How does a binder cover exposed hydrophobic side chains while accommodating the charges around them? That is the problem at this site on dTDP-4-dehydrorhamnose reductase from Bacillales, where phenylalanine, leucine, isoleucine and valine lie among basic and acidic residues.

Target sequence: MKLLILGGNGMAGHMLVDYFRLQGEHEVFYTTRDKSDRKGLILDAEDIAAVESTVSIVSPHCIINALGVLNQSAANHKIAAYHINGILPHRLRLAADDVSARLIHISTDCVFEGTRGGYTEEDAPDGTSVYAVTKAFGEVRDFGHLTIRTSIIGPEIRKNGIGLMGWFLAQTGKVPGYRRVMWNGVTTLELAKAIDRLLDSEVSGLIHLAHPQPVSKYELLGMIQTAFHKTDAEIVPDDDHVQDRTLVSTRPDITFHLPSYPAMLAELADWMKQSRRYP

Starting minibinder, 90 residues: MKKYKSLKVQLEKLKKGKLKLQVIYEDEDGDQGLISKTFKNLDEVIDYLDKNFKVEDGSIKGVKKKGNKLNFESEKDSKDYKKLLEKFID

The predicted pose of the binder on its target:
């Protein structure tokens, strides 16, 4: 297949690029903002016309949209968040239709406030942050295209990444572990494997990619600590924060056989050790 | 002159006879790039392509016309991309 990956230097995007290029079964194009990256197409995703032209010229079989203006950056750069998170996925769907391509768009559990937990594909997004609202607006549900809601952990290749795993691995001393903040996502490597399986299917609409066993952030940090042999941090229980954005997958037309959290993290750690990308 | 594994080309007609050329290339080292330039006429487009990309005589594939846009991919043994461009402009 000819794959076009948007956001190829992000947390999800770089793993997708590396995974599919190592596999060697697809022609992989990706976009990047990094002007020194000679393996990708240098592109400003805020220039929506340039993104649409790139789709037209590449003429991919599948577009994987891993772009996003995340968390606090969305609050600080609202116009960019509206364009990249909210509008661009819908413009990508139209551009995909023009070249008879499939769009796979990556969304987030953060579309939910997290007061209830166990959110299904049928639940309405109720998040109120700029990030939540713009990501929810950007969810493409048109026939023949796919939006995946998930939560991810993994390494970053950009300076000043803000992901949980990278942050934790850089800490020393006492670190809070939230026992009442729940999570049931996947590693970036497992996301790449899930998308690889989805490339062979015609599943469309909205799906949740979620681990069947929820864990607390306290437990998650402990499992990361074990998988990466981190001995310079003490995870201290914290019960003061309550949030449950866990997802439930209800689609009968797709089943993911996700490994246990220790197995996913062990495989990610091994991938990172064998790669030259990570310090 | 640098050799390319593939060139993916779009030519778009603009107002007043201007032409927008976009090229996505992959070279033999696996480096990729996107070039986007506007030209006042077809002769400038052809001169630019000949000077910078040496579109070889080989098969043209993926030819697609949609409105004011022409897309094609140039590989080894493209027979005559210039005639394709001239026909599209006319």
């Amino acid at each position: 297949m000819k794959l076009l990956i948007l956001g190829g230097n992000g947390m999800a995007g770089h793993m997708l690029v590396d995974y599919f290029r190592l596999q060697g079964e697809h022609e992989v194009f990706y976009t990047t903002r990094d002007k020194s990256d000679r393996k990708g197409l240098i592109l400003d995703a805020e220039d929506i016309a340039a993104v649409e032209s790139t789709v037209s010229i590449v003429s991919p079989h599948c577009i994987i949209n891993a772009l996003g203006v995340l968390n606090q950056s969305a609050a600080n750069h609202k116009i960019a968040a509206y364009h990249i998170n909210g509008i661009l996925p819908h413009r990508l769907r139209l551009a995909a239709d023009d070249v008879s391509a499939r769009l796979i768009h990556i969304s987030t559990d953060c579309v939910f406030e997290g007061t209830r937990g166990g959110y299904t594909e049928e639940d309405a997004p109720d998040g109120t942050s700029v990030y939540a609202v713009t990501k929810a607006f950007g969810e493409v549900r048109d026939f023949g295209h796919l939006t995946i809601r998930t939560s991810i952990i993994g390494p970053e290749i950009r300076k000043n990444g803000i992901g949980l795993m990278g942050w934790f691995l850089a800490q020393t001393g006492k670190v809070p572990g939230y026992r009442r903040v729940m999570w049931n996502g996947v590693t970036t490597l497992e996301l790449a494997k899930a998308i690889d399986r989805l490339l062979d299917s015609e599943v469309s609409g909205l799906i949740h990619l979620a681990h069947p066993q929820p864990v607390s952030k306290y437990e998650l940090l402990g499992m990361i600590q074990t998988a990466f042999h981190k001995t310079d941090a003490e995870i201290v229980p914290d019960d003061d924060h309550v949030q449950d954005r866990t997802l439930v997958s209800t689609r009968p037309d797709i089943t993911f056989h996700l490994p246990s959290y220790p197995a996913m993290l062990a495989e990610l750690a091994d991938w990172m050790k064998q790669s030259r990308r990570y310090p | 002159m640098k050799k390319y594994k593939s060139l993916k080309v779009q030519l778009e007609k603009l107002k007043k006879g201007k032409l927008k050329l976009q090229v996505i290339y992959e070279d033999e080292d696996g480096d990729q790039g996107l070039i986007s330039k506007t030209f006042k006429n077809l002769d400038e487009v052809i001169d630019y392509l000949d000077k910078n990309f040496k579109v070889e005589d080989g098969s043209i594939k993926g030819v697609k016309k949609k409105g004011n846009k022409l897309n094609f991919e140039s590989e080894k043994d493209s027979k005559d991309y210039k005639k394709l461009l001239e026909k599209f402009i006319d």

All structures and binding outcomes here are computed predictions, not measurements. Each variant edits the reference, the best binder so far, which is initially the starting design.

## Variant 1

True or false: glutamate in place of Gln22, alanine in place of both Gly30 and Gln32, and arginine in place of Lys66 would outperform the reference.

False: predicted binding is far weaker. In the reference, binder Gln32 on strand 3 lies against target Phe29 and hydrogen-bonds to the target backbone. Alanine may sacrifice some of that fit, but the variant cannot be placed reliably, and any of its edits could contribute.

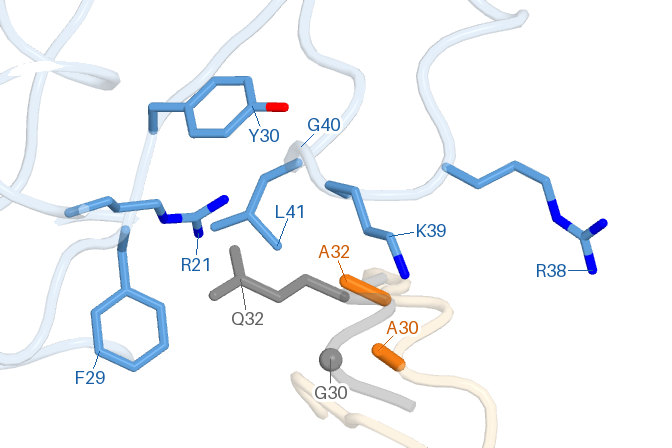
Alanine in place of Gln32 and Gly30 near target Phe29, Arg38 and Lys39, with old side chains gray, new ones orange and target residues blue. Only one of the repeated predictions is pictured each time, with dashes for its possible hydrogen bonds; the text follows the consensus of the predictions, so the two can differ.

## Variant 2

How would binding shift with arginine in place of Lys8 and leucine in place of Gly30?

It is predicted to weaken, and no dependable complex emerges. Binder Lys8 on strand 1 originally rests on target Phe29 and Ile57, while Gly30 grazes target Lys39. Leucine may strain a backbone that needs glycine's flexibility.

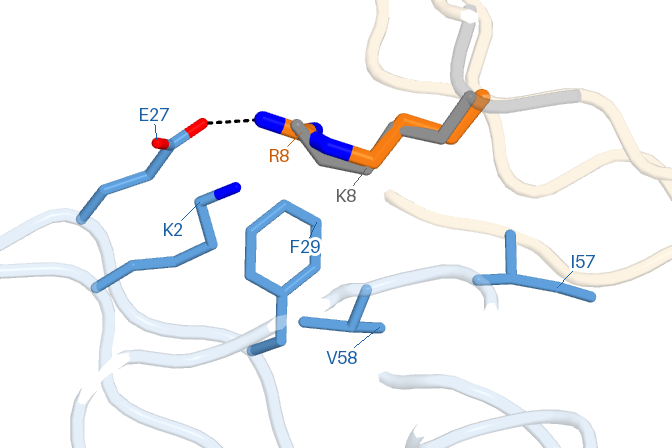
Arginine in place of Lys8, near target Lys2, Glu27 and Phe29.

## Variant 3

I need a binder at least as good as the reference. Does arginine in place of Lys8, with asparagine in place of Gln22, clear that bar?

Yes, it roughly matches it in the prediction. Binder Arg8 adds a salt bridge to target Glu27 but remains near the target's positive Lys2. On strand 2, the shorter Asn22 loses the hydrogen bond to target Ser53. Gain and loss may cancel, and arginine's acceptance here casts suspicion on leucine in variant 2.

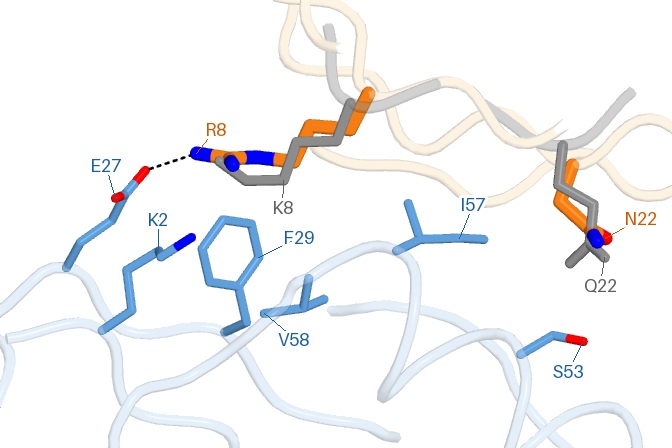
Arginine in place of Lys8 and asparagine in place of Gln22, near target Glu27, Ser53 and Ile57.

## Variant 4

True or false: phenylalanine in place of Ile24, proline in place of Gly33, valine in place of Lys64 and isoleucine in place of Glu73 would beat the reference.

False: modelled binding is much worse, with no trustworthy placement. Binder Ile24 on strand 2 normally nestles against target Phe29, Leu41 and Ile57. A ring may crowd that patch, while proline, lacking a backbone hydrogen-bond donor, may disrupt strand 3.

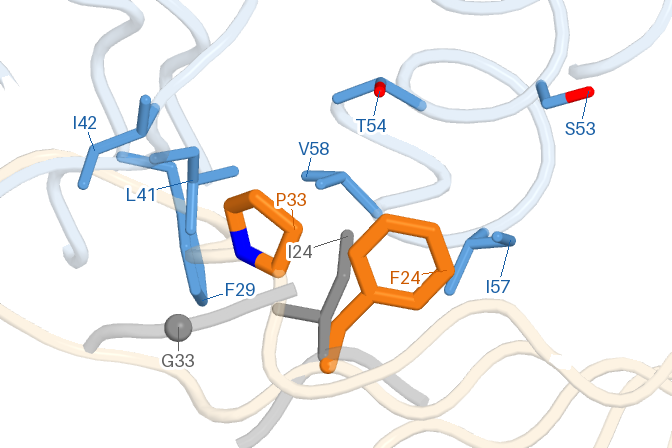
Phenylalanine in place of Ile24 and proline in place of Gly33, overlaid on the reference pose near target Phe29, Leu41 and Ile57.

## Variant 5

What happens to binding with serine in place of Gln22 and glutamate in place of both Asp31 and Gln32?

It is expected to weaken sharply. In the reference, binder Asp31 on strand 3 forms salt bridges with target Arg38 and Lys39. Glutamate keeps the charge but may overreach, although the uncertain structure and accompanying edits leave the cause open.

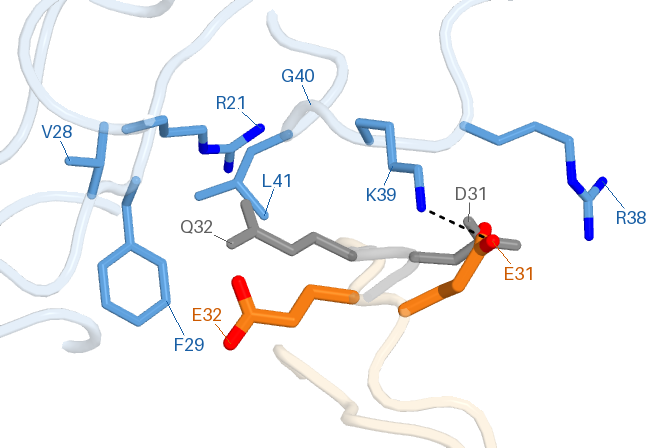
Glutamate in place of Gln32 and Asp31, near target Phe29, Arg38 and Lys39.

## Variant 6

Does a binder with arginine in place of Lys8, aspartate in place of Gln22 and histidine in place of Asn71 at least equal the reference?

Yes, predicted binding is about level. Binder Arg8 again pairs with target Glu27, while Asp22 hardly reaches the target. His71 on strand 6 trades hydrogen bonds to target Ser56 for packing against target Ile57. New hydrogen bonds from binder Lys20 and Lys66 may help offset the losses.

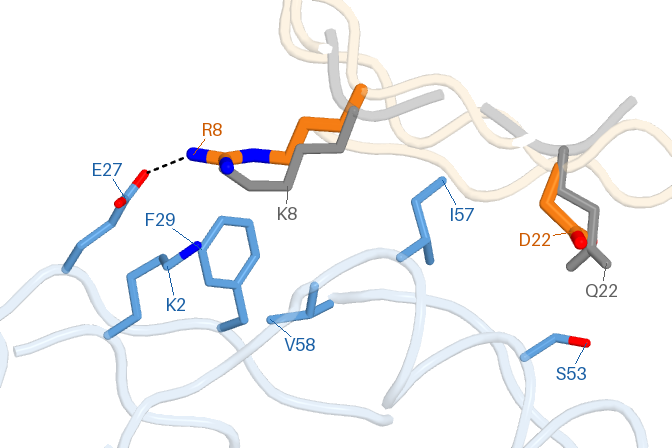
Arginine in place of Lys8 and aspartate in place of Gln22, near target Glu27, Ser53 and Ile57.

## Variant 7

True or false: glutamate in place of Asp31 and glutamine in place of Asn71 would outperform the reference.

False: computed binding is far poorer, and the arrangement is unresolved. Each edit keeps its functional group but adds a methylene. The original links to target Arg38, Lys39 or Ser56 may therefore depend on exact reach.

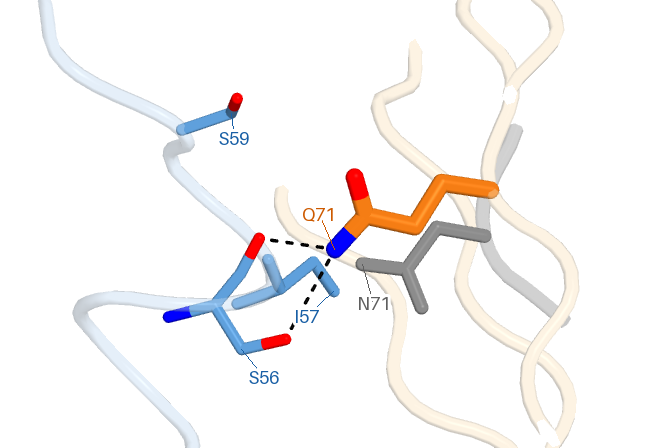
Glutamine in place of Asn71, near target Ser56, Ile57 and Ser59.

## Variant 8

How would binding shift with valine in place of Ile24 and proline in place of Asp29?

Little shift is predicted, so the reference stays. Binder Val24 keeps isoleucine's hydrophobic partners and adds target Val58. In a binder loop, Pro29 loses the backbone hydrogen bond to target Lys39. The edits may offset each other, or both may matter little.

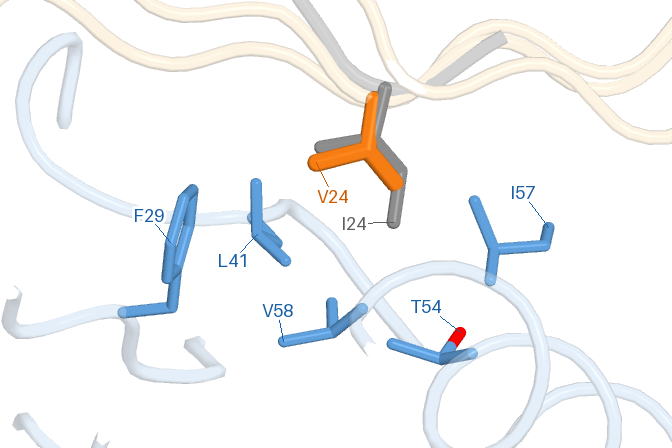
Valine in place of Ile24, near target Phe29, Leu41, Ile57 and Val58.

## Variant 9

Is a binder with tryptophan in place of Ile24 and tyrosine in place of Asp31 at least as good as the reference?

No, it is predicted to fall far short, with no convincing bound structure. Tryptophan may be too bulky beside target Phe29 and Leu41, and neutral tyrosine cannot reproduce aspartate's salt bridges.

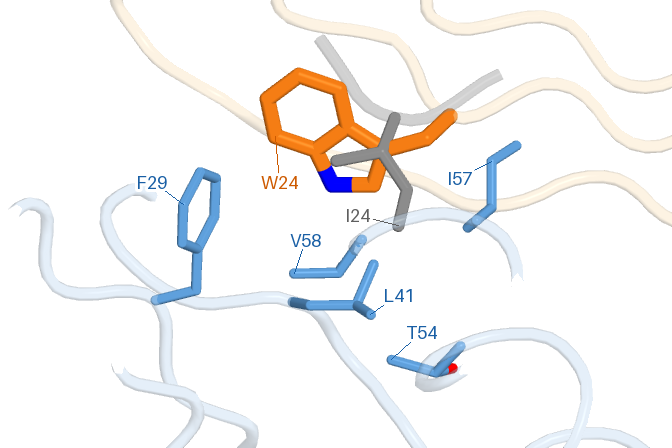
Tryptophan in place of Ile24, near target Phe29, Leu41 and Ile57.

## Variant 10

True or false: isoleucine in place of Gln10, arginine in place of Lys64, methionine in place of Lys66 and proline in place of Asn71 would beat the reference.

False: predicted binding drops steeply. Binder Gln10 on strand 1 originally touches target Ile57, and Asn71 hydrogen-bonds to target Ser56. Proline could remove those bonds and distort strand 6, but no reliable pose supports that inference.

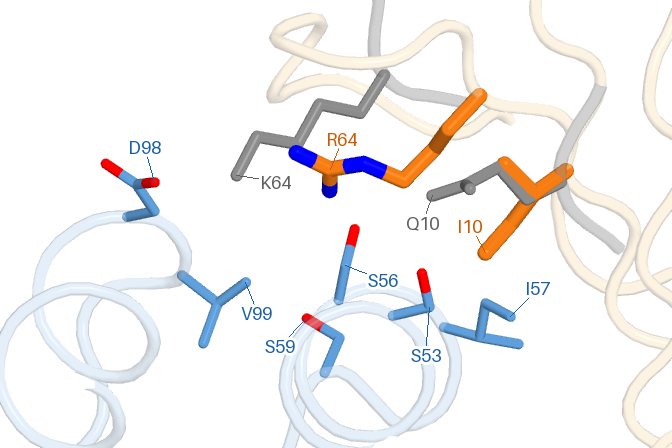
Isoleucine in place of Gln10 and arginine in place of Lys64, overlaid on the reference pose near target Ser56, Ile57 and Asp98.

## Variant 11

How would binding respond to leucine in place of Lys8 and arginine in place of Gln32?

It is predicted to strengthen, and this variant becomes the reference. Binder Leu8 still meets target Phe29 without bringing a positive charge near target Lys2. Arg32 preserves glutamine's contacts with target Val28, Phe29 and Arg38. Relief of repulsion is plausible, though neither edit is tested alone.

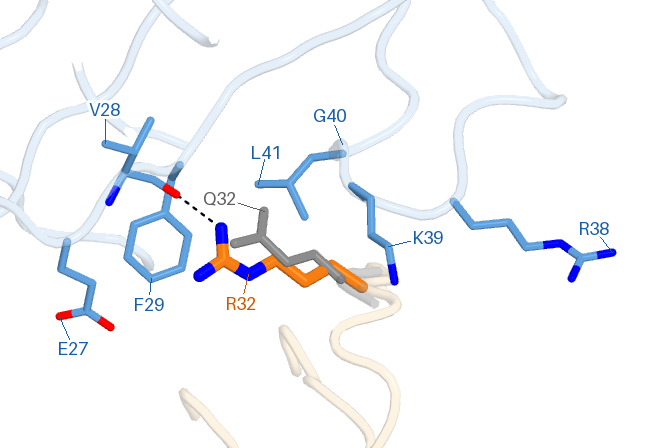
Arginine in place of Gln32, near target Val28, Phe29 and Arg38.

## Variant 12

With isoleucine in place of Leu8, asparagine in place of Gln22, threonine in place of Glu26 and aspartate in place of Glu73, does the binder meet the new bar?

Yes, it surpasses it in predicted binding, and all these edits carry forward. Binder Ile8 spreads across target Phe29, Ile57 and Val58. Asp73 on strand 6 gains a salt bridge to target Lys2, though it remains near target Glu27. These gains may outweigh the hydrogen bond to target Ser53 that Asn22 gives up. Binder Thr26 makes no lasting contact.

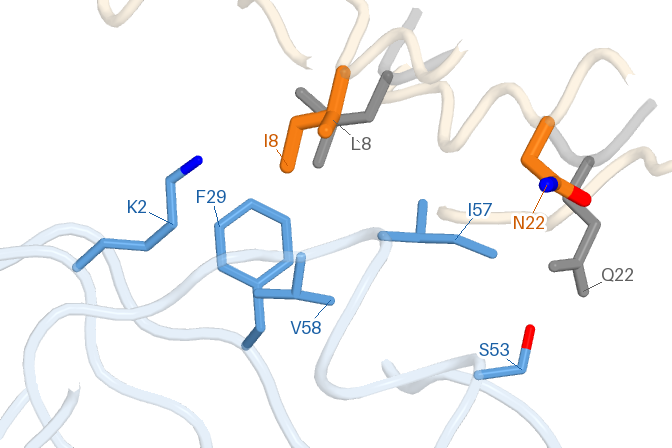
Isoleucine in place of Leu8 and asparagine in place of Gln22, near target Phe29, Ser53, Ile57 and Val58.

## Variant 13

True or false: valine in place of Ile24, phenylalanine in place of Asp77 and glutamate in place of Asp80 would outperform the reference.

True: modelled binding improves, making this the reference. Binder Val24 keeps target Leu41 and exchanges target Ile57 and Val58 for Phe29, while binder Leu34 picks up Ile57. Binder Phe77, in a loop, and Glu80, in helix 2, have no persistent target partner. Since valine also appears in the tied variant 8, the contacts do not clearly explain the gain.

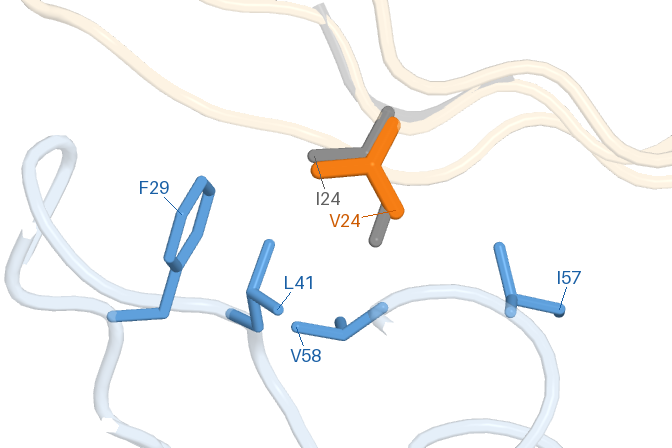
Valine in place of Ile24, near target Phe29 and Leu41.

## Variant 14

How would binding shift with alanine in place of Gln10, proline in place of Asp31, glutamate in place of Lys66 and lysine in place of Asn71?

It is predicted to weaken greatly, leaving the pose uncertain and the reference unchanged. The edits remove side chains that bond to target Ser56, Arg38 and Lys39. Binder Glu66 may also repel target Asp98, which Lys66 attracts.

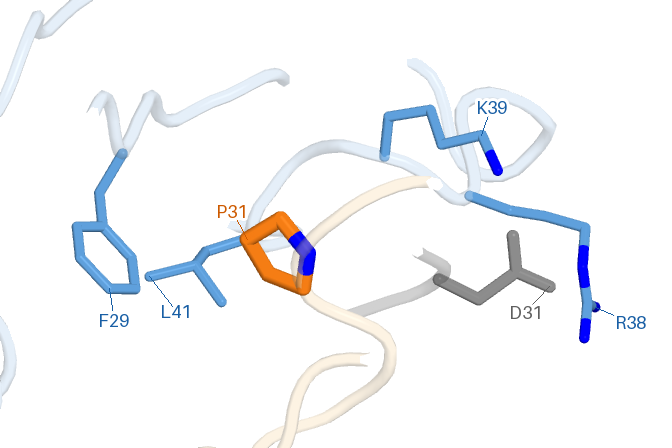
Proline in place of Asp31, overlaid on the reference pose near target Arg38 and Lys39.

## What the target wants

Variant 13 is the best overall, with predicted binding far better than the start and a confidently modelled interface.

Its sequence: MKKYKSLIVQLEKLKKGKLKLNVVYTDEDGDRGLISKTFKNLDEVIDYLDKNFKVEDGSIKGVKKKGNKLNFDSEKFSKEYKKLLEKFID

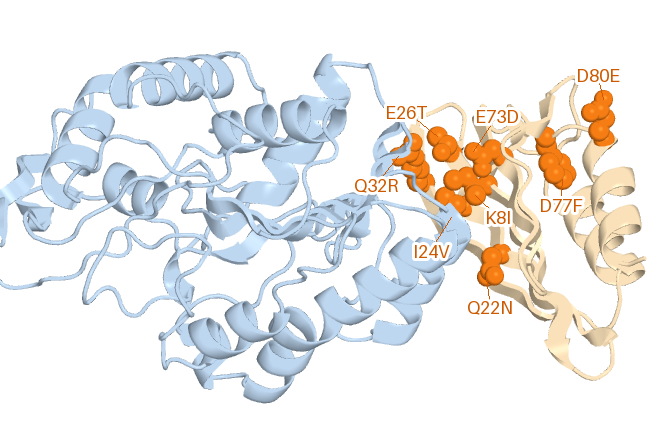
The final complex, with the target pale blue, the binder pale orange and side chains that differ from the start as orange spheres.

The predictions favor compact, branched hydrophobic residues at binder positions 8 and 24, covering target Phe29, Leu41 and Val58, while binder Gln10, Asn22 and Leu34 cover target Ile57. Binder Arg32 combines packing with hydrogen bonds to the target backbone.

Around this patch, they favor complementary charges: binder Asp31 for target Arg38 and Lys39, binder Asp73 for target Lys2, and binder Lys66 for target Asp98. The amides of binder Gln10 and Asn71 suit target Ser56.

The predictions discourage aromatic bulk at binder position 24, proline within strands, and replacing binder Gly30 or Asp31, even with glutamate at 31. Each warning rests on variants with several edits, so individual blame remains an inference.